The target was an NlpC/P60 domain-containing protein from unclassified Caudoviricetes.

Target sequence: MNQFEYCDRVNGLPWVNRAEGPNAYDCWGLVLDSFRQVDNLELPQISGYADHNVSTEDAADGAQNMRCFKPCKPQDGAIMALFNTKGQITHVGRCLAGRVLHATSGLGVVWETYPAITKRYGKLVQYFQFLPDRA

Starting minibinder: MSLADEVYDLLEEAVKDPNLSGYIAGIYSALEYILETGEKNPYREELKKEILEDIEEMKKEAKEEEKEKIEKIKELIEEILQ

Predicted structure:
């Protein structure tokens, strides 16, 4: 599925905790599904997410130190990560087609511009490339 | 190194204000995507418009001494997107 087709399909869908699609998402679940549908790739399993034992934020934070994720520019296909001041990931999204696709409990799935992301989340945003040969 | 990477490096050198980083990120991401997908991208013209709007907004918010460099980078982007 191409990026615009994917983003058009999921934009506006509701946020549901532990949802990975096709009809609802949480932040980590949307990232997982975007890799499946756009790239035909499975991200590594995060302990407790699939079993509904950890939150979507905790799953994203648990992934941050895996060797298959490398810091990058906000290139197409990157993962956007929002950090708190303690260095923990509190939110994630997917850089697709010149914008950031992400799911929030307040807004559902939105596909918004990088200036909008900066205004909403400030300076604690970083980007990561998934390296499937290291997964 | 892509043409989008070159634009990114020029913008990062020209504008140091971290509050403007979202404009630089958005310009880079859209430009990189256009160059990767080519003329078959049905959203190419829409993304071009967004890039040019973002660089103008960034220029308005930038320091006066930075505006000339930003304008030169905009001209480079226009040339790339021809």
């Amino acid at each position: 599925m191409n990026q615009f087709e994917y983003c058009d399909r999921v934009n506006g869908l509701p946020w549901v905790n532990r949802a990975e699609g096709p009809n609802a998402y949480d932040c980590w679940g949307l990232v997982l599904d975007s890799f499946r549908q756009v790239d035909n790739l499975e991200l590594p399993q995060i302990s407790g997410y699939a079993d509904h034992n950890v939150s979507t934020e905790d799953a994203a934070d648990g992934a941050q130190n895996m060797r298959c994720f490398k810091p990058c520019k906000p290139q197409d296909g990157a993962i956007m990560a929002l950090f708190n001041t303690k260095g923990q990931i509190t939110h994630v999204g997917r850089c697709l087609a010149g914008r950031v696709l992400h799911a929030t409990s307040g807004l559902g799935v939105v596909w918004e511009t990088y200036p909008a992301i900066t205004k909403r989340y400030g300076k604690l945003v970083q980007y990561f490339q998934f390296l499937p040969d290291r997964a | 190194m892509s043409l989008a990477d070159e634009v990114y490096d020029l913008l990062e050198e020209a504008v140091k204000d971290p509050n403007l980083s979202g404009y630089i990120a958005g310009i880079y991401s859209a430009l990189e995507y256009i160059l990767e997908t080519g003329e078959k991208n049905p959203y190419r013209e829409e993304l071009k418009k967004e890039i040019l709007e973002d660089i103008e907004e960034m220029k308005k918010e930038a320091k006066e001494e930075e505006k000339e460099k930003i304008e030169k980078i905009k001209e480079l982007i226009e040339e790339i997107l021809q």

All structures and binding effects described here were computed, and none were measured.

The predicted outcome of D9N+S29D+Y43R was a large loss of binding. In the parent, D9 formed a salt bridge with target K73, S29 hydrogen-bonded to target P74 and Y114, and Y43 lay against target F4. The variant could not be placed reliably, but an added negative charge near target D76 may have contributed.

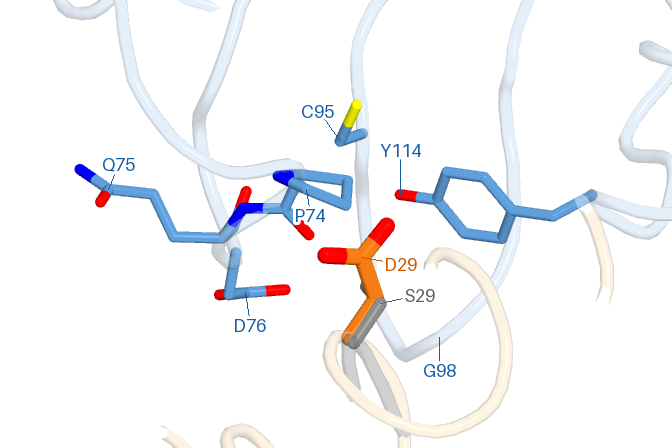
S29D overlaid on the parent's pose near target P74, D76 and Y114, with the old side chain gray, the new one orange and target residues blue. Only one of the repeated predictions is pictured each time, with dashes for its possible hydrogen bonds; the text goes by what most predictions agree on, which may be fewer bonds.

When D5A+Y8K+Y28Q was modeled, the complex was greatly destabilized. Binder D5 had paired with target K73, while both tyrosines rested against that lysine. No dependable pose emerged. Removing an acid and two rings while adding a positive charge probably left K73 poorly accommodated.

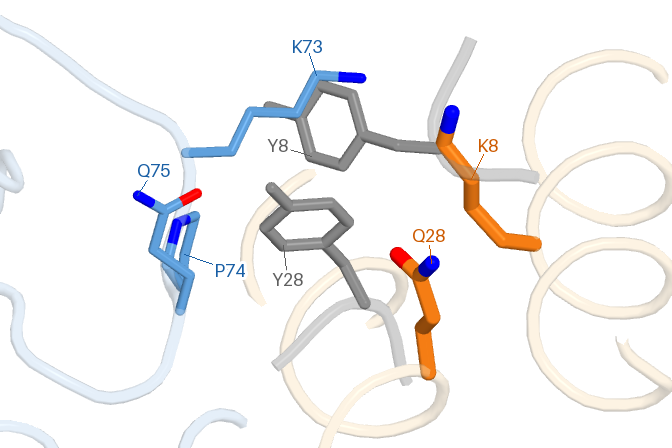
Y28Q and Y8K with target K73, P74 and Q75.

The A30L+L52F+E75K variant's predicted affinity decreased. Binder A30 had only grazed target G98, and the other two positions had no steady contact. The variant's placement was uncertain, and the contacts did not explain the loss.

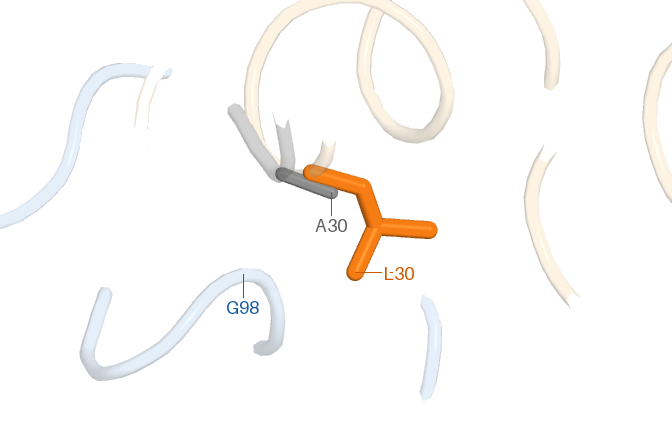
A30L beside target G98.

Once P18L+Y43T was made, the modeled interaction was severely undermined. Binder P18, in helix 2, had touched target K123, and Y43, in helix 3, had met target F4. With no reliable pose, losing the proline's rigidity and losing the aromatic ring were both possible causes.

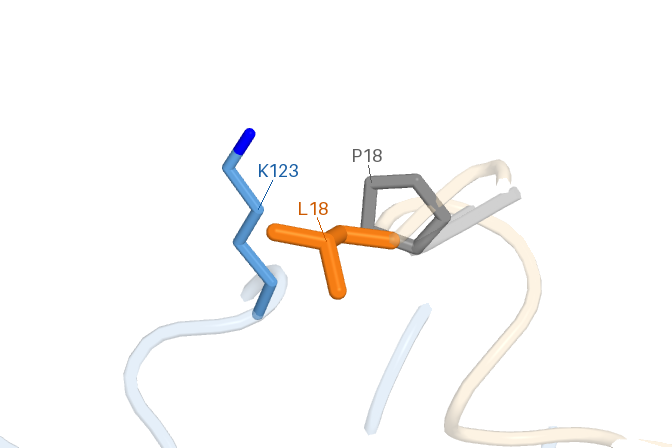
P18L beside target K123.

For G22V+Y28W+N41T, the computed outcome was a large loss of binding, with no trustworthy pose. The backbone of binder G22 had hydrogen-bonded to target T118, a close approach that a branched valine might obstruct. Binder Y28 had covered target K73, P74 and Q75, while loop residue N41 only brushed target F4.

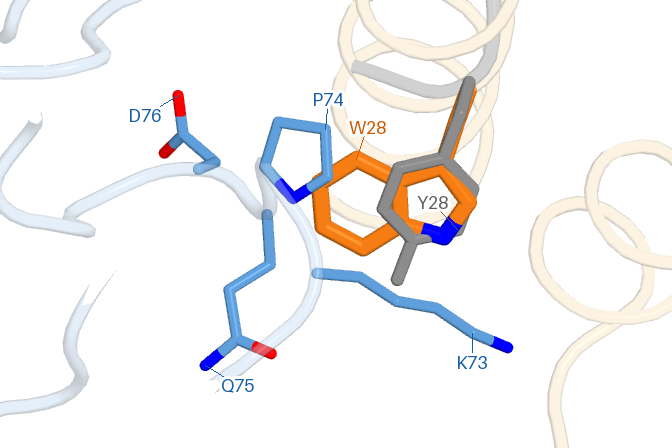
Y28W overlaid on the parent's pose near target K73, P74, Q75 and D76.

When Y8W+Y33L+E75K was modeled, the complex was stabilized, and this variant became the parent. The larger ring of W8 reached target P74 as well as K73. L33 gave up target Q3 but kept F4, D76 and A97, and binder K75 made no steady contact. Binder N41 settled against target F4, while D9 lost its salt bridge and E32 its hydrogen bond to the target D76 backbone. Better nonpolar fit may have outweighed those losses, though no edit was isolated.

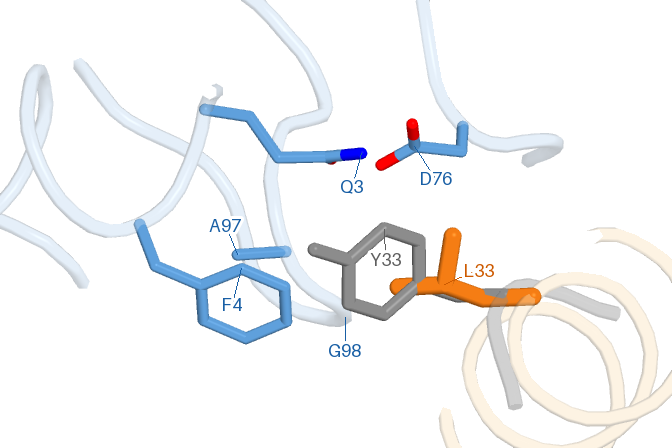
Y33L among target Q3, F4, D76 and A97.

The N19D+A30L+E32K variant's predicted affinity increased, and all three edits were carried forward. L30 now pressed against target G98 and K32 against target Q75, while D19, like N19, only skimmed target T118. Binder S29 switched its hydrogen bond from target P74 to D76, and binder Y28 and N41 slipped away from target Q75 and F4, respectively. Replacing an acid near target D76 plausibly helped. A30L had also appeared in a losing variant, so its value may depend on the accompanying residues.

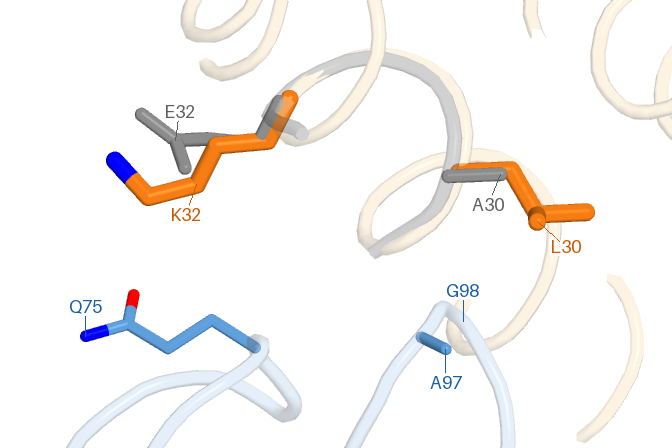
A30L and E32K with target Q75, A97 and G98.

With G26I+Y43I in place, the predicted interaction was badly undermined, and no pose could be trusted. Binder G26 had sat at the edge of contact with target Y114, possibly leaving too little room for isoleucine. The ring of binder Y43, which had met target F4, was removed as well.

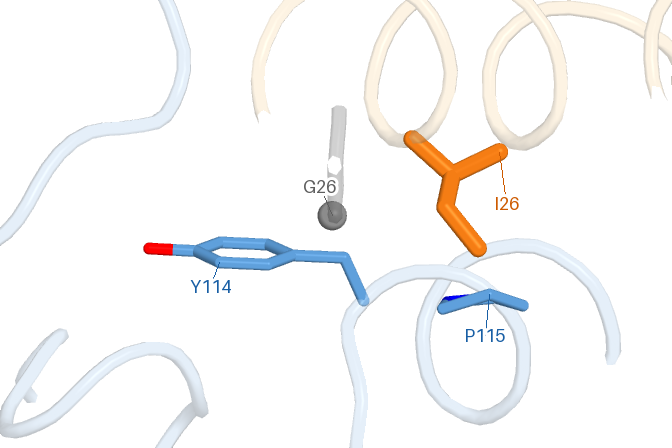
G26I near target Y114 and P115.

The predicted outcome of G22F+L30Q+N41D was a large loss of binding, without a dependable pose. Like valine earlier, phenylalanine added bulk where the binder backbone had bonded to target T118. Q30 also made the contact with target G98 polar, and D41 added charge near target F4. Their effects could not be separated.

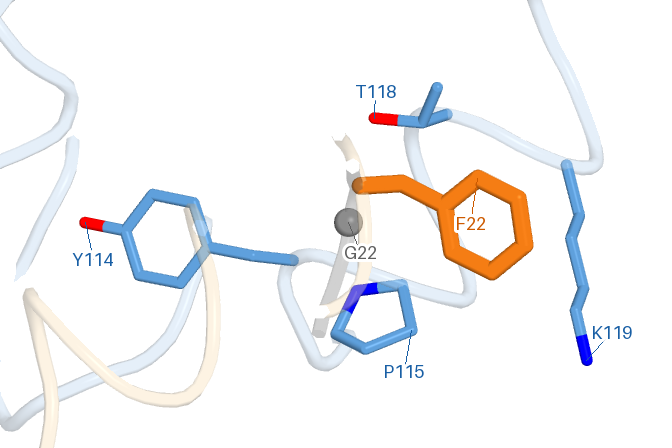
G22F near target Y114, P115, T118 and K119.

When W8Y+L33Y was modeled, the complex was strongly destabilized and its geometry became uncertain. These edits restored the starting tyrosines, replacing W8 against target K73 and P74, and L33 against target D76 and A97. At least one of the two therefore seemed important in this parent. Both variants combining binder L30 with Y33 had fared poorly, hinting at crowding between these helical neighbors, although both also lacked W8.

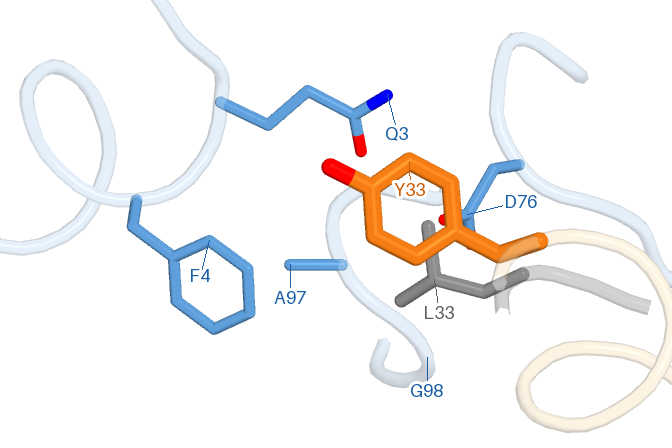
L33Y among target Q3, F4, D76 and A97.

The A25N+E50Q variant's predicted affinity was maintained, and the parent was kept. N25 touched target P74 and Y114 just as alanine had. Q50 lost the salt bridge to target R99 and stayed only loosely in contact, suggesting that the bridge was dispensable or that N25 compensated.

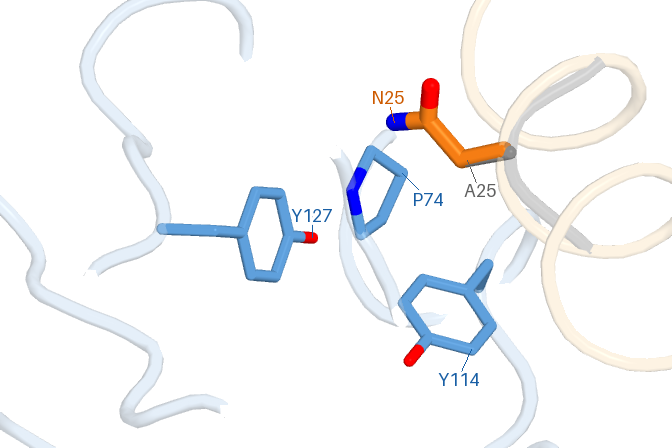
A25N with target P74, Y114 and Y127.

Once G26F+Y28W was made, the modeled interaction was greatly weakened, leaving no reliable placement. Binder position 26 again gained bulk beside target Y114, and W28 enlarged the ring that had lain on target K73 and P74. Each position had now been enlarged in two losing variants, consistent with limited room, but never alone.

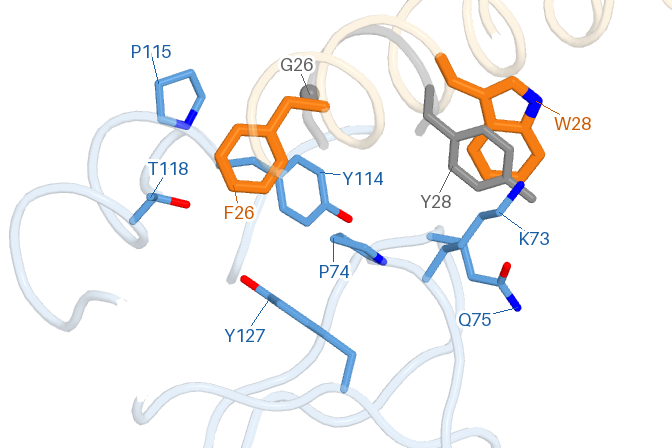
Y28W and G26F near target K73, P74, Q75 and Y114.

For L30M+L33M+E50L, the computed outcome was a loss of binding. M30 barely reached target G98, whereas M33 kept target D76 and A97 and added F4. L50 lost touch with target R99. Since losing that salt bridge had been tolerated before, the flexible methionines may have fitted less well than the leucines, though L50 could also have contributed.

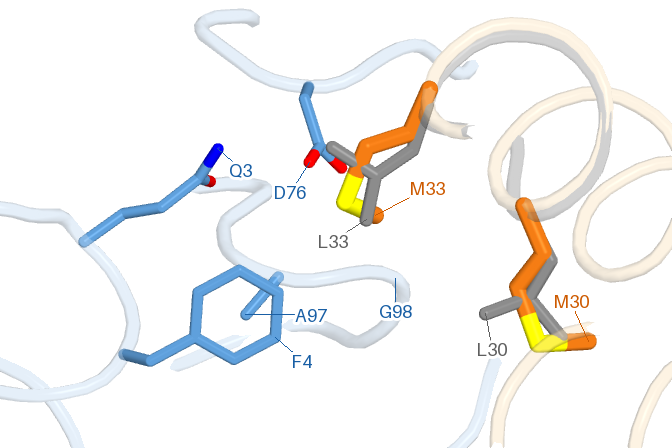
L33M and L30M with target F4, D76, A97 and G98.

When Y28R+Y43T+I73A was modeled, the complex was greatly destabilized. R28 lost the tyrosine's contacts with target K73 and P74, perhaps repelled by the lysine. T43 still touched target F4, and binder position 73 stayed off the interface, though alanine there may have loosened the fold. The binder also lost the D5 salt bridge, the G22 hydrogen bond and the K32 contact, suggesting a wider shift.

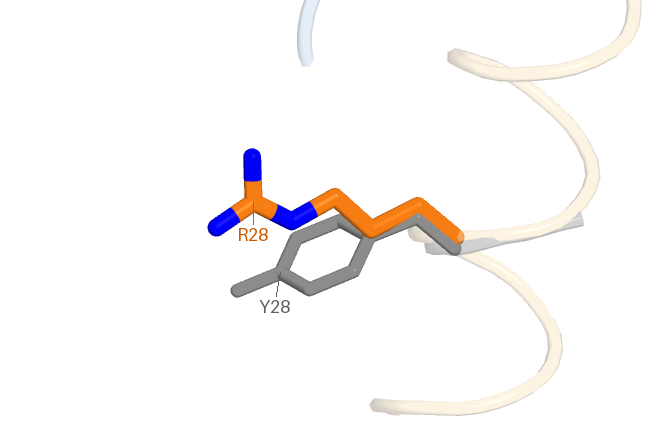
Y28R with the parent overlaid on the variant's pose, with no target residue close enough to be drawn.

The E6K+D54L variant's predicted affinity increased, making it the new parent. Binder D54, in helix 3, had made no steady contact, but L54 rested against target P115. A nonpolar side chain suits a proline ring, so this was the likelier source of the gain. Binder position 6 stayed off the interface, although an effect of its charge reversal could not be excluded.

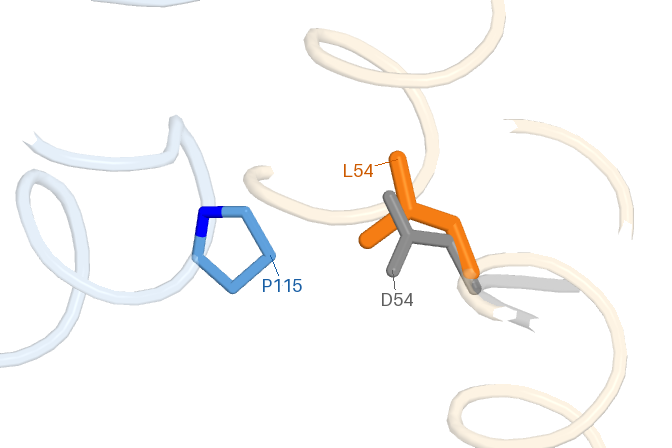
D54L beside target P115.

With A25M+S29E+L47I in place, the predicted interaction was severely undermined, and the parent was kept. M25 retained target P74 and Y114, and I47 retained target F4. E29 reached more of the target than serine had and hydrogen-bonded to the G98 backbone, but it brought its negative charge close to target D76. Binder G22 lost its bond to target T118, while Y28 and K32 lost target P74 and Q75, respectively. Repulsion was a plausible cause, since the S29D variant had also fared badly.

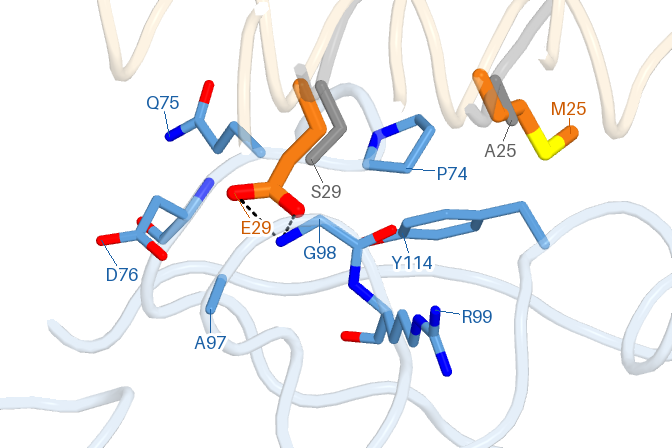
S29E and A25M with target P74, D76, G98 and Y114.

The best design was the E6K+D54L variant, which differed from the start by E6K+Y8W+N19D+A30L+E32K+Y33L+D54L+E75K. It was predicted to bind far better than the starting minibinder, and its modeled interface was a confident one.

Final sequence: MSLADKVWDLLEEAVKDPDLSGYIAGIYSLLKLILETGEKNPYREELKKEILELIEEMKKEAKEEEKEKIEKIKKLIEEILQ

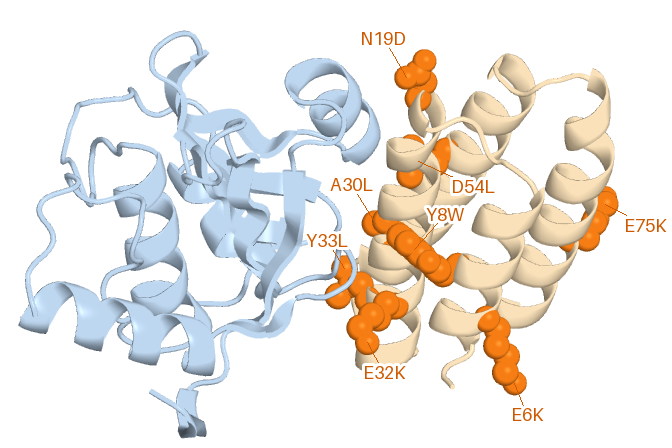
The final complex, with the target pale blue, the binder pale orange and side chains that differ from the start shown as orange spheres.

The predictions favored a binder that met target K73 and P74 with an acid at position 5, tryptophan at 8 and tyrosine at 28. Along helix 2, they favored glycines at 22 and 26 near target T118 and Y114, and a small, neutral hydrogen-bonding residue at 29 beside target D76. Leucines at 30 and 33 suited target G98, D76 and A97, with lysine at 32 against target Q75. Binder Y43 and L47 covered target F4, Y23 and L54 covered target P115, and P18 met target K123. Position 25 accepted alanine or asparagine, and the salt bridge from binder E50 to target R99 appeared optional.

The predictions argued against bulk at binder positions 22 and 26, an acid at 29, positive charge at 8, and replacing Y28 or Y43. Because every variant combined edits, these preferences remained inferences about individual positions.